# Designing a minibinder against an Hpt domain-containing protein

The target was an Hpt domain-containing protein from Propionivibrio.

Target sequence: MNAVENARMTNPESRTEQPEGVFAIRNVRAQEALARFAGDRERYAHWLFDFTTHGPAAASQIRQAIANGSHEAAVNLTHALKGRTGMLGMTELHSIALSLEMTLKNGEPAVFWLDELERTAGEMSREILSVLGKDDT

Starting binder, 89 residues: SRADRVQKIYQELKEALEKVFERVLEEVEGKGLSLEELLEVFSKEAEKEIKKAVKKLKKKNPDFSKKKLKFFANHGKDEIKEEVREELQ

Here is the predicted structure of the unmutated complex.
């Protein structure tokens, strides 16, 4: 039956989707993360944009806490950043934050993971700013 | 870069909105407003500033839509409200 065949057939080639908005951000698993926001793209974009300031700031705060000898503060800040990056689908940053948290808890030198965290948070921030700055109505 | 432009636009918006909050604090000094009443007065004044700032920024940056500029501005307004709640709570 033509009606039944048409209803069940969605041609994948005719449904080409170009990455737009939050889905254009590289190094973020946006589709997976968006499900955690009940599909609300504006709310997800809000928290991604929030990260462009508070993400790099958190990395800087962790470095400062370590430099001040504030071990408990450093662990708590790293744990919170790990949770935030996981929620937003920033899998590379999540992995780095996890490694840093484990390093801090083990009493091991943190400089390598601190440097990776700051660099990668900065790169993530610039990618988000670049993509979210491109608006189509 | 576009990222740099967005960052500068956001900083300009955030600074303008911070000045609005400072003026609101001065105008309501001694009136005994609750935190939420203060933030409501700020929100109303911020909305006026956002309209003005978006118009100005659209002229300087015609490649940015008004919708996107309002997104940045409203984010800055909400961030100020949250910072104030955290400080005064």
């Amino acid at each position: 039956m033509n009606a039944v065949e048409n209803a069940r057939m969605t041609n994948p080639e005719s449904r080409t989707e170009q990455p737009e908005g939050v889905f254009a951000i590289r190094n973020v698993r946006a589709q997976e993360a968006l499900a955690r926001f009940a599909g609300d793209r504006e709310r997800y974009a809000h928290w991604l944009f929030d990260f462009t300031t508070h993400g790099p700031a958190a990395a800087s705060q962790i470095r400062q806490a370590i430099a001040n000898g504030s071990h408990e503060a450093a662990v708590n800040l790293t744990h919170a950043l790990k949770g935030r990056t996981g929620m937003l689908g920033m899998t590379e940053l999540h992995s780095i934050a996890l490694s840093l948290e484990m390093t801090l808890k083990n009493g091991e030198p943190a400089v390598f993971w601190l440097d990776e965290l700051e660099r990668t948070a900065g790169e993530m921030s610039r990618e988000i700013l670049s993509v979210l700055g491109k608006d189509d109505t | 870069s576009r990222a740099d432009r967005v960052q500068k636009i956001y900083q300009e918006l955030k600074e303008a909105l911070e000045k609005v909050f400072e003026r609101v604090l001065e105008e309501v000094e001694g009136k005994g407003l609750s935190l939420e009443e203060l933030l409501e007065v700020f929100s109303k004044e911020a909305e006026k500033e956002i309209k003005k700032a978006v118009k100005k920024l659209k002229k300087k940056n015609p490649d940015f839509s008004k919708k996107k500029l309002k997104f940045f501005a409203n984010h800055g307004k909400d961030e100020i409200k949250e910072e104030v709640r955290e400080e005064l709570q």

All structures and effects on binding described here were computed predictions, not measurements.

## Helix 3 and the amino terminus of the binder

Round 1 put glutamate in place of Lys68 and isoleucine in place of His75, both on binder helix 3. Lys68 had hydrogen-bonded to the backbone of target Leu132 and rested against Asp135. His75 had hydrogen-bonded to target His46 and lain against Phe49 and Asp50. Compared with the parent sequence, meaning the best design so far, predicted binding was judged far worse. No reliable bound arrangement emerged. Both changes removed hydrogen-bond donors, and glutamate might also have repelled Asp135.

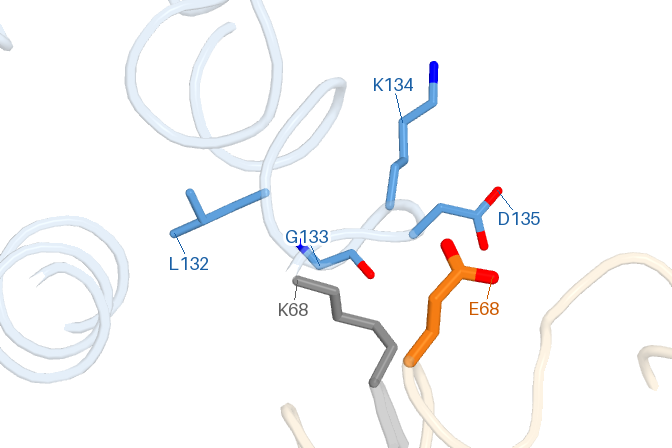
Glutamate in place of Lys68 near target Leu132 and Asp135, with the old side chain gray, the new one orange and target residues blue. Only one of the repeated predictions is pictured each time, with dashes for its possible hydrogen bonds; the description keeps to bonds found in a majority of the models.

Round 2 tried only tyrosine in place of Lys68, the binder's link to target Leu132 and Asp135. The modelled interaction was greatly weakened, and the binder could not be placed with confidence. A rigid, neutral ring was probably a poor substitute for a flexible, positive chain beside a backbone carbonyl and an acid.

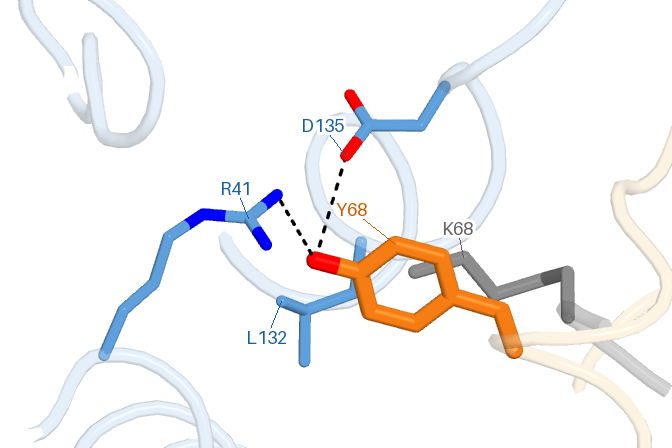
Tyrosine in place of Lys68, with target Arg41, Leu132 and Asp135.

Round 3 combined glutamine in place of Arg2 with tyrosine in place of Phe72. On helix 1, Arg2 had hydrogen-bonded to the backbone of target Gly133 and touched Lys134; on helix 3, Phe72 had leaned on target Phe49. Applied to the parent sequence, the pair was predicted to disfavor binding strongly. The model found no dependable complex. Either the lost charge or a hydroxyl added to a hydrophobic contact could have been responsible.

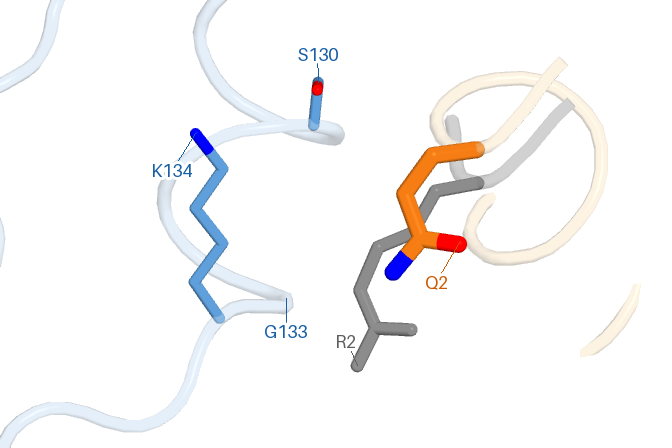
Glutamine in place of Arg2, with target Ser130, Gly133 and Lys134.

Round 4 introduced leucine in place of Val6, a helix 1 residue that sat against target Leu129. The prediction came out worse than for the parent sequence, with the binder's position uncertain. Leucine kept the hydrophobic character, so its extra bulk or different branching was the likely problem.

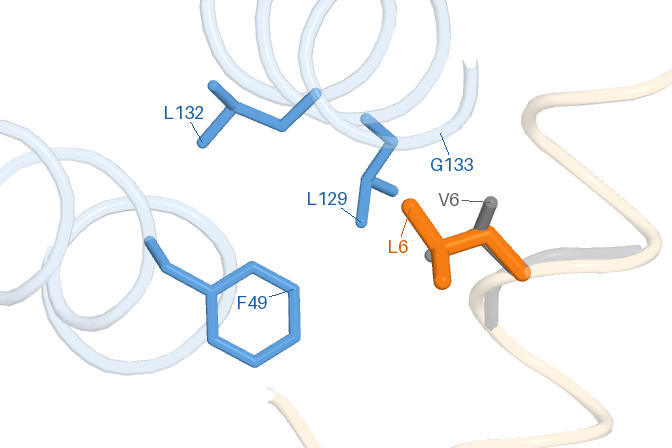
Leucine in place of Val6, overlaid on the earlier complex, with target Phe49, Leu129, Leu132 and Gly133.

Round 5 brought lysine in place of Arg2, which had contacted target Gly133 and Lys134, and glutamate in place of Lys31, a loop residue with no consistent target contact. Computed binding was judged far better, and this variant became the parent sequence. Lys2 lacked arginine's hydrogen bond but lay along target Ser130, Gly133 and Lys134, while Glu31 made no lasting contact. Binder Val6 took over from Lys68 in nestling against target Leu132, and binder Asp63 gained a backbone hydrogen bond with Asp136, despite nearing the like-charged Asp135. The slimmer lysine may have let the binder settle differently, although neither change was tested alone.

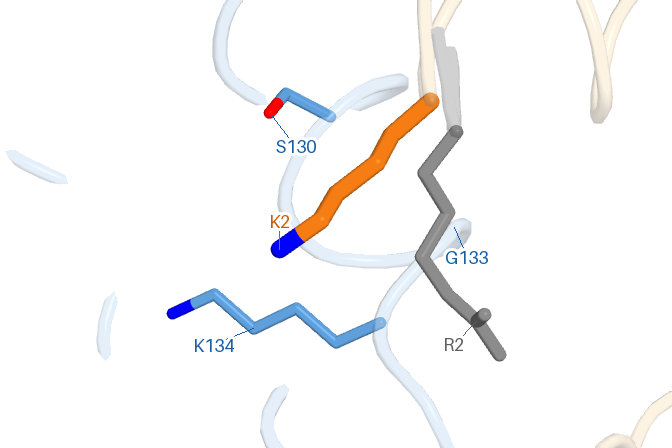
Lysine in place of Arg2, with the old binder overlaid on the new complex, beside target Ser130, Gly133 and Lys134.

## Around the target's carboxy-terminal tail

Round 6 tested tyrosine in place of Phe64, a binder loop residue resting on target Gly133. The predicted interaction was essentially preserved, and the parent sequence was kept. Tyr64 still covered Gly133 and added a hydrogen bond to its backbone, which perhaps only repaid the cost of taking the hydroxyl out of water.

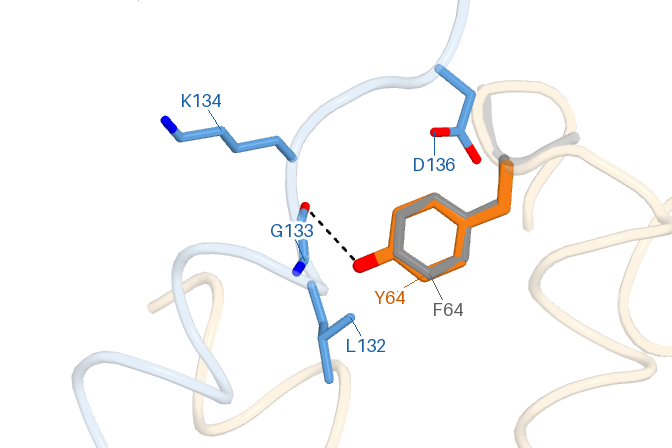
Tyrosine in place of Phe64, with target Leu132, Gly133, Lys134 and Asp136.

Round 7 paired arginine in place of Lys2 with phenylalanine in place of Lys68. Lys2 had lain along target Ser130, Gly133 and Lys134. Lys68 had by then been hydrogen-bonding to the backbones of target Leu132 and Lys134 and forming a salt bridge with Asp136. The changes were expected to disfavor binding heavily, and no trustworthy arrangement was found. Phenylalanine could supply none of those polar bonds, but undoing part of round 5 may also have hurt.

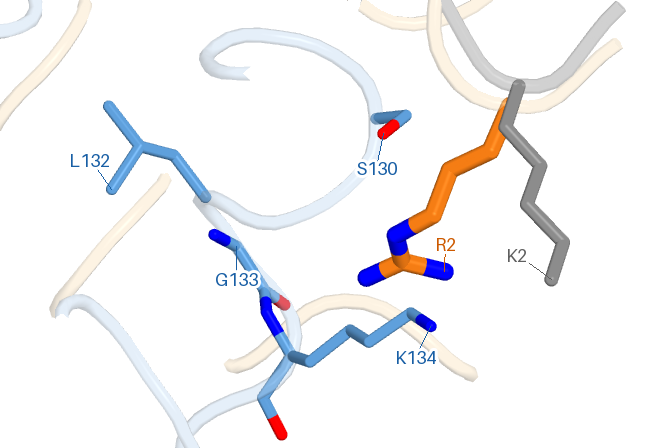
Arginine in place of Lys2, with target Ser130, Leu132, Gly133 and Lys134.

Round 8 used threonine in place of Arg5 and arginine in place of Lys67. The old residues had only grazed target Gly133 and Gln18, respectively. The prediction fell far below that of the parent sequence. Arg67 formed a salt bridge with target Asp136, but Thr5 had no stable contact, binder Lys2 left Ser130, and binder Asp63 lost its backbone bond with Asp136. The new bridge may have drawn the tail out of position, or threonine, a poor helix former, may have unsettled helix 1.

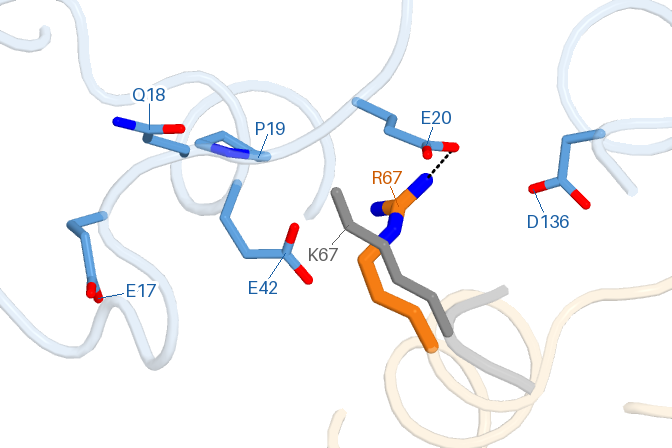
Arginine in place of Lys67, with target Glu17, Gln18, Glu42 and Asp136.

## Along helix 3 and on helix 2

Round 9 placed asparagine in place of Asp78, a helix 3 residue that had just brushed target His46. Predicted binding was judged better, and the change was carried forward. Asn78 made no persistent target contact, so contacts did not explain the gain. Removing a negative charge might have eased longer-range repulsion from the acidic patch around target Asp50.

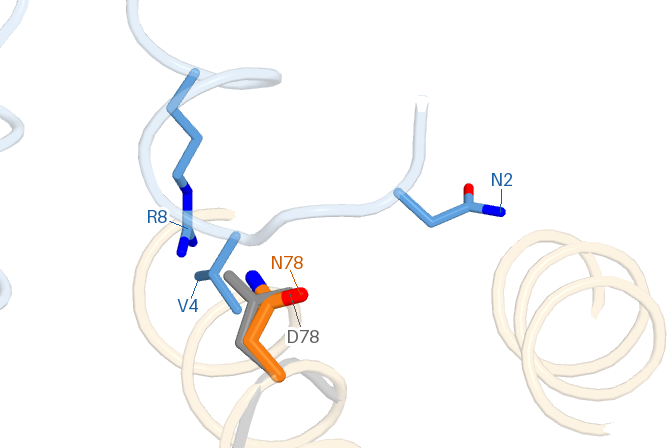
Asparagine in place of Asp78, with the old binder overlaid on the new complex, and target Asn2, Val4 and Arg8.

Round 10 examined arginine in place of Lys68, which had bonded to target Asp136 and the backbones of Leu132 and Lys134. The modelled interaction was about as strong as before, so lysine stayed. Arg68 lost the Lys134 bond and gained packing against Leu132, while retaining the Leu132 hydrogen bond and the salt bridge. Set beside the glutamate and aromatic variants, this suggested a need for a long, positively charged donor.

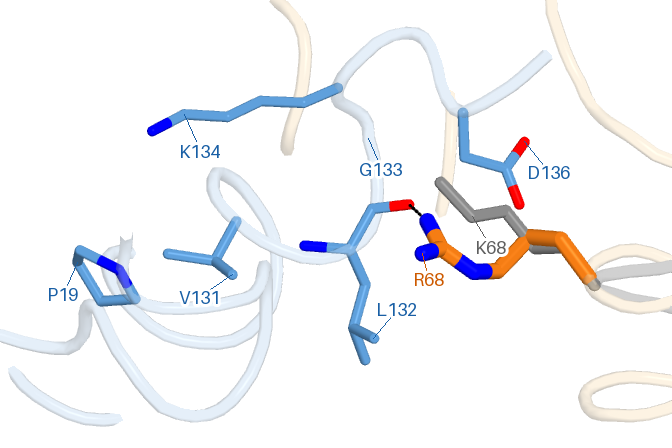
Arginine in place of Lys68, with target Leu132, Gly133, Lys134 and Asp136.

Round 11 joined glutamine in place of Asn74 with phenylalanine in place of His75. Asn74 had no regular target partner, whereas His75 had hydrogen-bonded to target His46 and touched Phe49 and Asp50. Together they were predicted to disfavor binding strongly. Gln74 also lacked a partner, and Phe75 kept histidine's neighbors without its hydrogen bond. Binder Lys68 displaced Val6 at target Leu132. Losing the polar ring was a plausible cause, consistent with round 1, though position 75 was never changed alone.

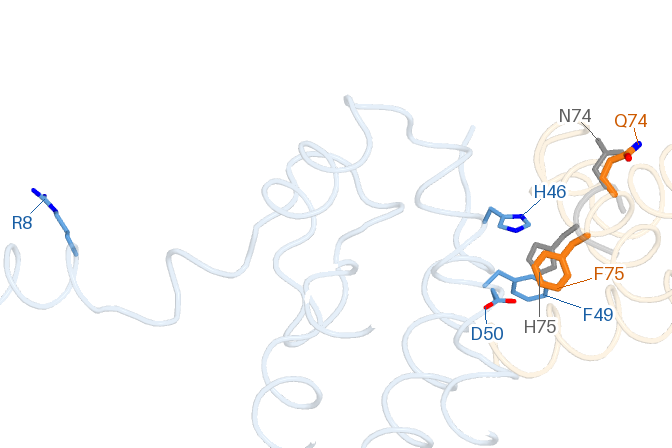
Phenylalanine in place of His75 and glutamine in place of Asn74, with target Arg8, His46, Phe49 and Asp50.

Round 12 tried threonine in place of Glu40, on binder helix 2 and without any sustained target contact. The prediction roughly matched that of the parent sequence, which was retained. Thr40 likewise stayed off the interface. Binder Ser1 lost its hydrogen bond to target Arg126, which suggested that this bond contributed little.

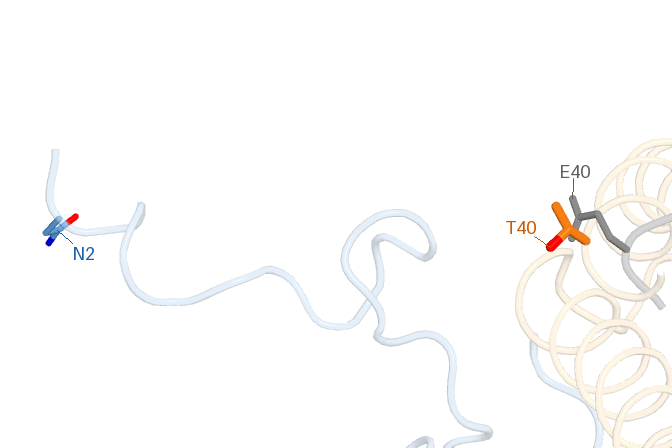
Threonine in place of Glu40, with target Asn2.

## Helix 1 and the loop before helix 3

Round 13 combined glutamate in place of Ala3, which had touched target Leu129, with isoleucine in place of Phe64, which had covered target Gly133. Computed binding was judged far worse. The binder shifted: Glu3 pressed against target Arg126 and Leu129, and Ile64 scarcely reached Gly133. Binder Ser1 and Asp4 lost their bonds to Arg126 and Lys2 left Gly133, although Lys68 gained contact with Leu132. Crowding at position 3, loss of the flat ring at 64, or both could have caused the shift.

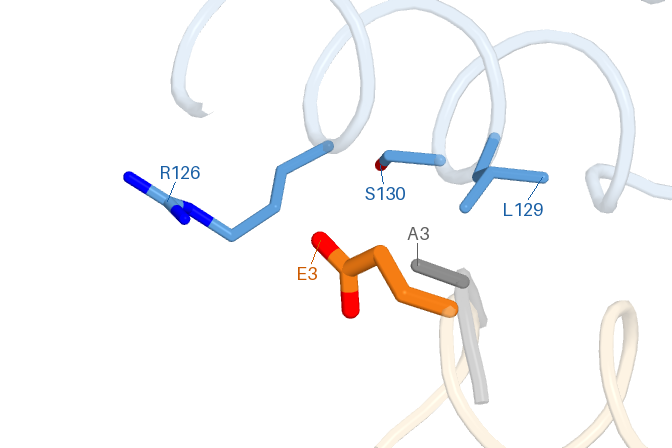
Glutamate in place of Ala3, with target Arg126, Leu129 and Ser130.

Round 14 introduced aspartate in place of Ser65 and alanine in place of Lys67. Ser65 had hydrogen-bonded to target Asp136 through both backbone and side chain. Lys67 had bonded to the backbone of target Thr16 and lain against Glu17. The predicted interaction was strengthened, and both changes entered the parent sequence. Asp65 formed a salt bridge with target Arg15 and kept the backbone bond to Asp136, while Ala67 only skimmed Glu17. Binder Lys68 moved its packing from Asp136 to Leu132. The new bridge may have outweighed repulsion between Asp65 and Asp136, but alanine's share could not be separated.

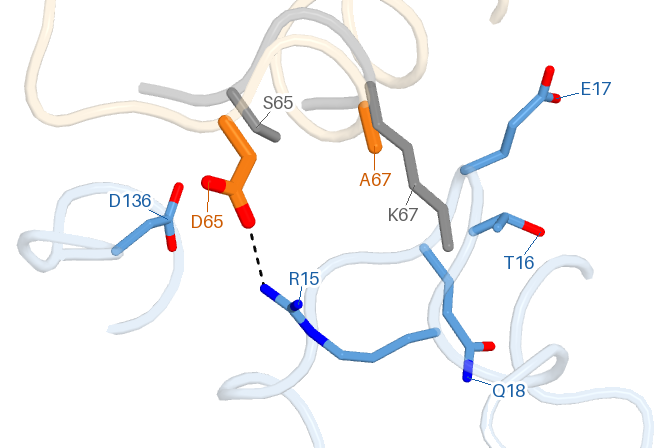
Aspartate in place of Ser65 and alanine in place of Lys67, with target Arg15, Thr16, Glu17 and Asp136.

Round 15 tested tyrosine in place of Arg5, which had lightly touched target Gly133, and valine in place of Gln7, which had rested on target Leu129. The pair was expected to disfavor binding greatly, and the model could not settle on a bound position. Valine's short, branched chain might have suited the helix poorly. Arg5 had also been replaced in round 8, so it may have mattered more than its faint contact implied.

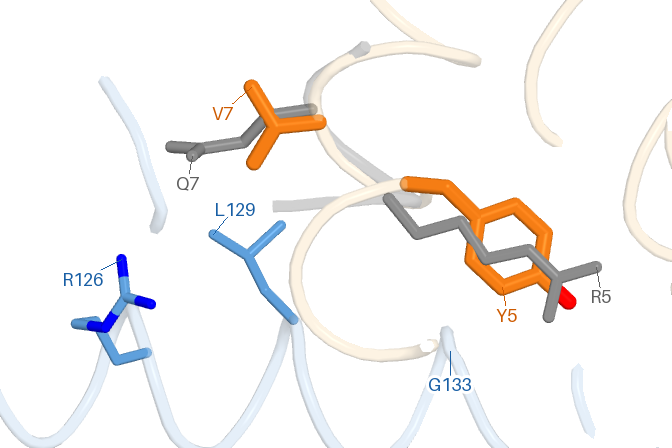
Valine in place of Gln7 and tyrosine in place of Arg5, overlaid on the earlier complex, with target Arg126, Leu129 and Gly133.

Round 16 paired serine in place of Val6 with valine in place of Asp63. Val6 had fitted among target Phe49, Leu129 and Leu132, while Asp63 had sat near target Asp135 and shared a backbone hydrogen bond with Asp136. The prediction was far worse than for the parent sequence, with no convincing complex. Small, polar serine probably left the hydrophobic site poorly filled, though Val63 might also have distorted the loop.

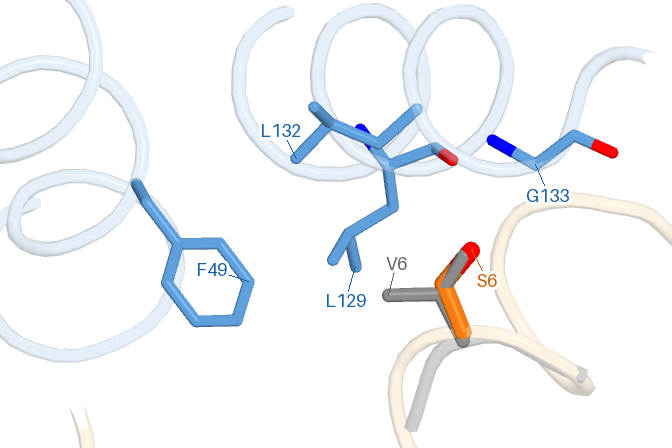
Serine in place of Val6, overlaid on the earlier complex, with target Phe49, Leu129, Leu132 and Gly133.

## The interface as a whole

The best design came from round 14 and carried Lys2, Glu31, Asp65, Ala67 and Asn78. It was predicted to bind far better than the starting binder, through a confidently modelled interface.

Final sequence: SKADRVQKIYQELKEALEKVFERVLEEVEGEGLSLEELLEVFSKEAEKEIKKAVKKLKKKNPDFDKAKLKFFANHGKNEIKEEVREELQ

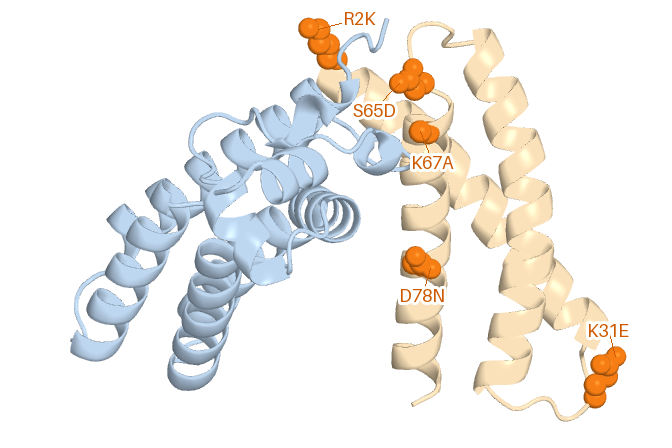
The whole final complex, with the target pale blue, the binder pale orange and side chains that differ from the start as orange spheres.

The predictions favored close hydrophobic packing on target Phe49, Leu129 and Leu132, supplied by binder Val6, Tyr10, Phe71 and Phe72. Position 6 appeared to need valine's size as well as its hydrophobicity. At the target's tail, they favored lysine or arginine at binder position 68, to meet the Leu132 backbone and Asp136, and phenylalanine or tyrosine at 64, over Gly133. Neutral asparagine was preferred to aspartate at 78.

Less certainly, because the evidence came from paired changes, the predictions favored binder Lys2, a small residue at 3, His75 facing target His46, and Asp65 facing target Arg15 alongside Ala67. They argued against acidic or aromatic residues at 68, larger or polar ones at 6, and purely hydrophobic ones at 75, and suggested caution in replacing Arg5. An added hydrogen bond or salt bridge did not guarantee better predicted binding, especially when existing contacts were lost.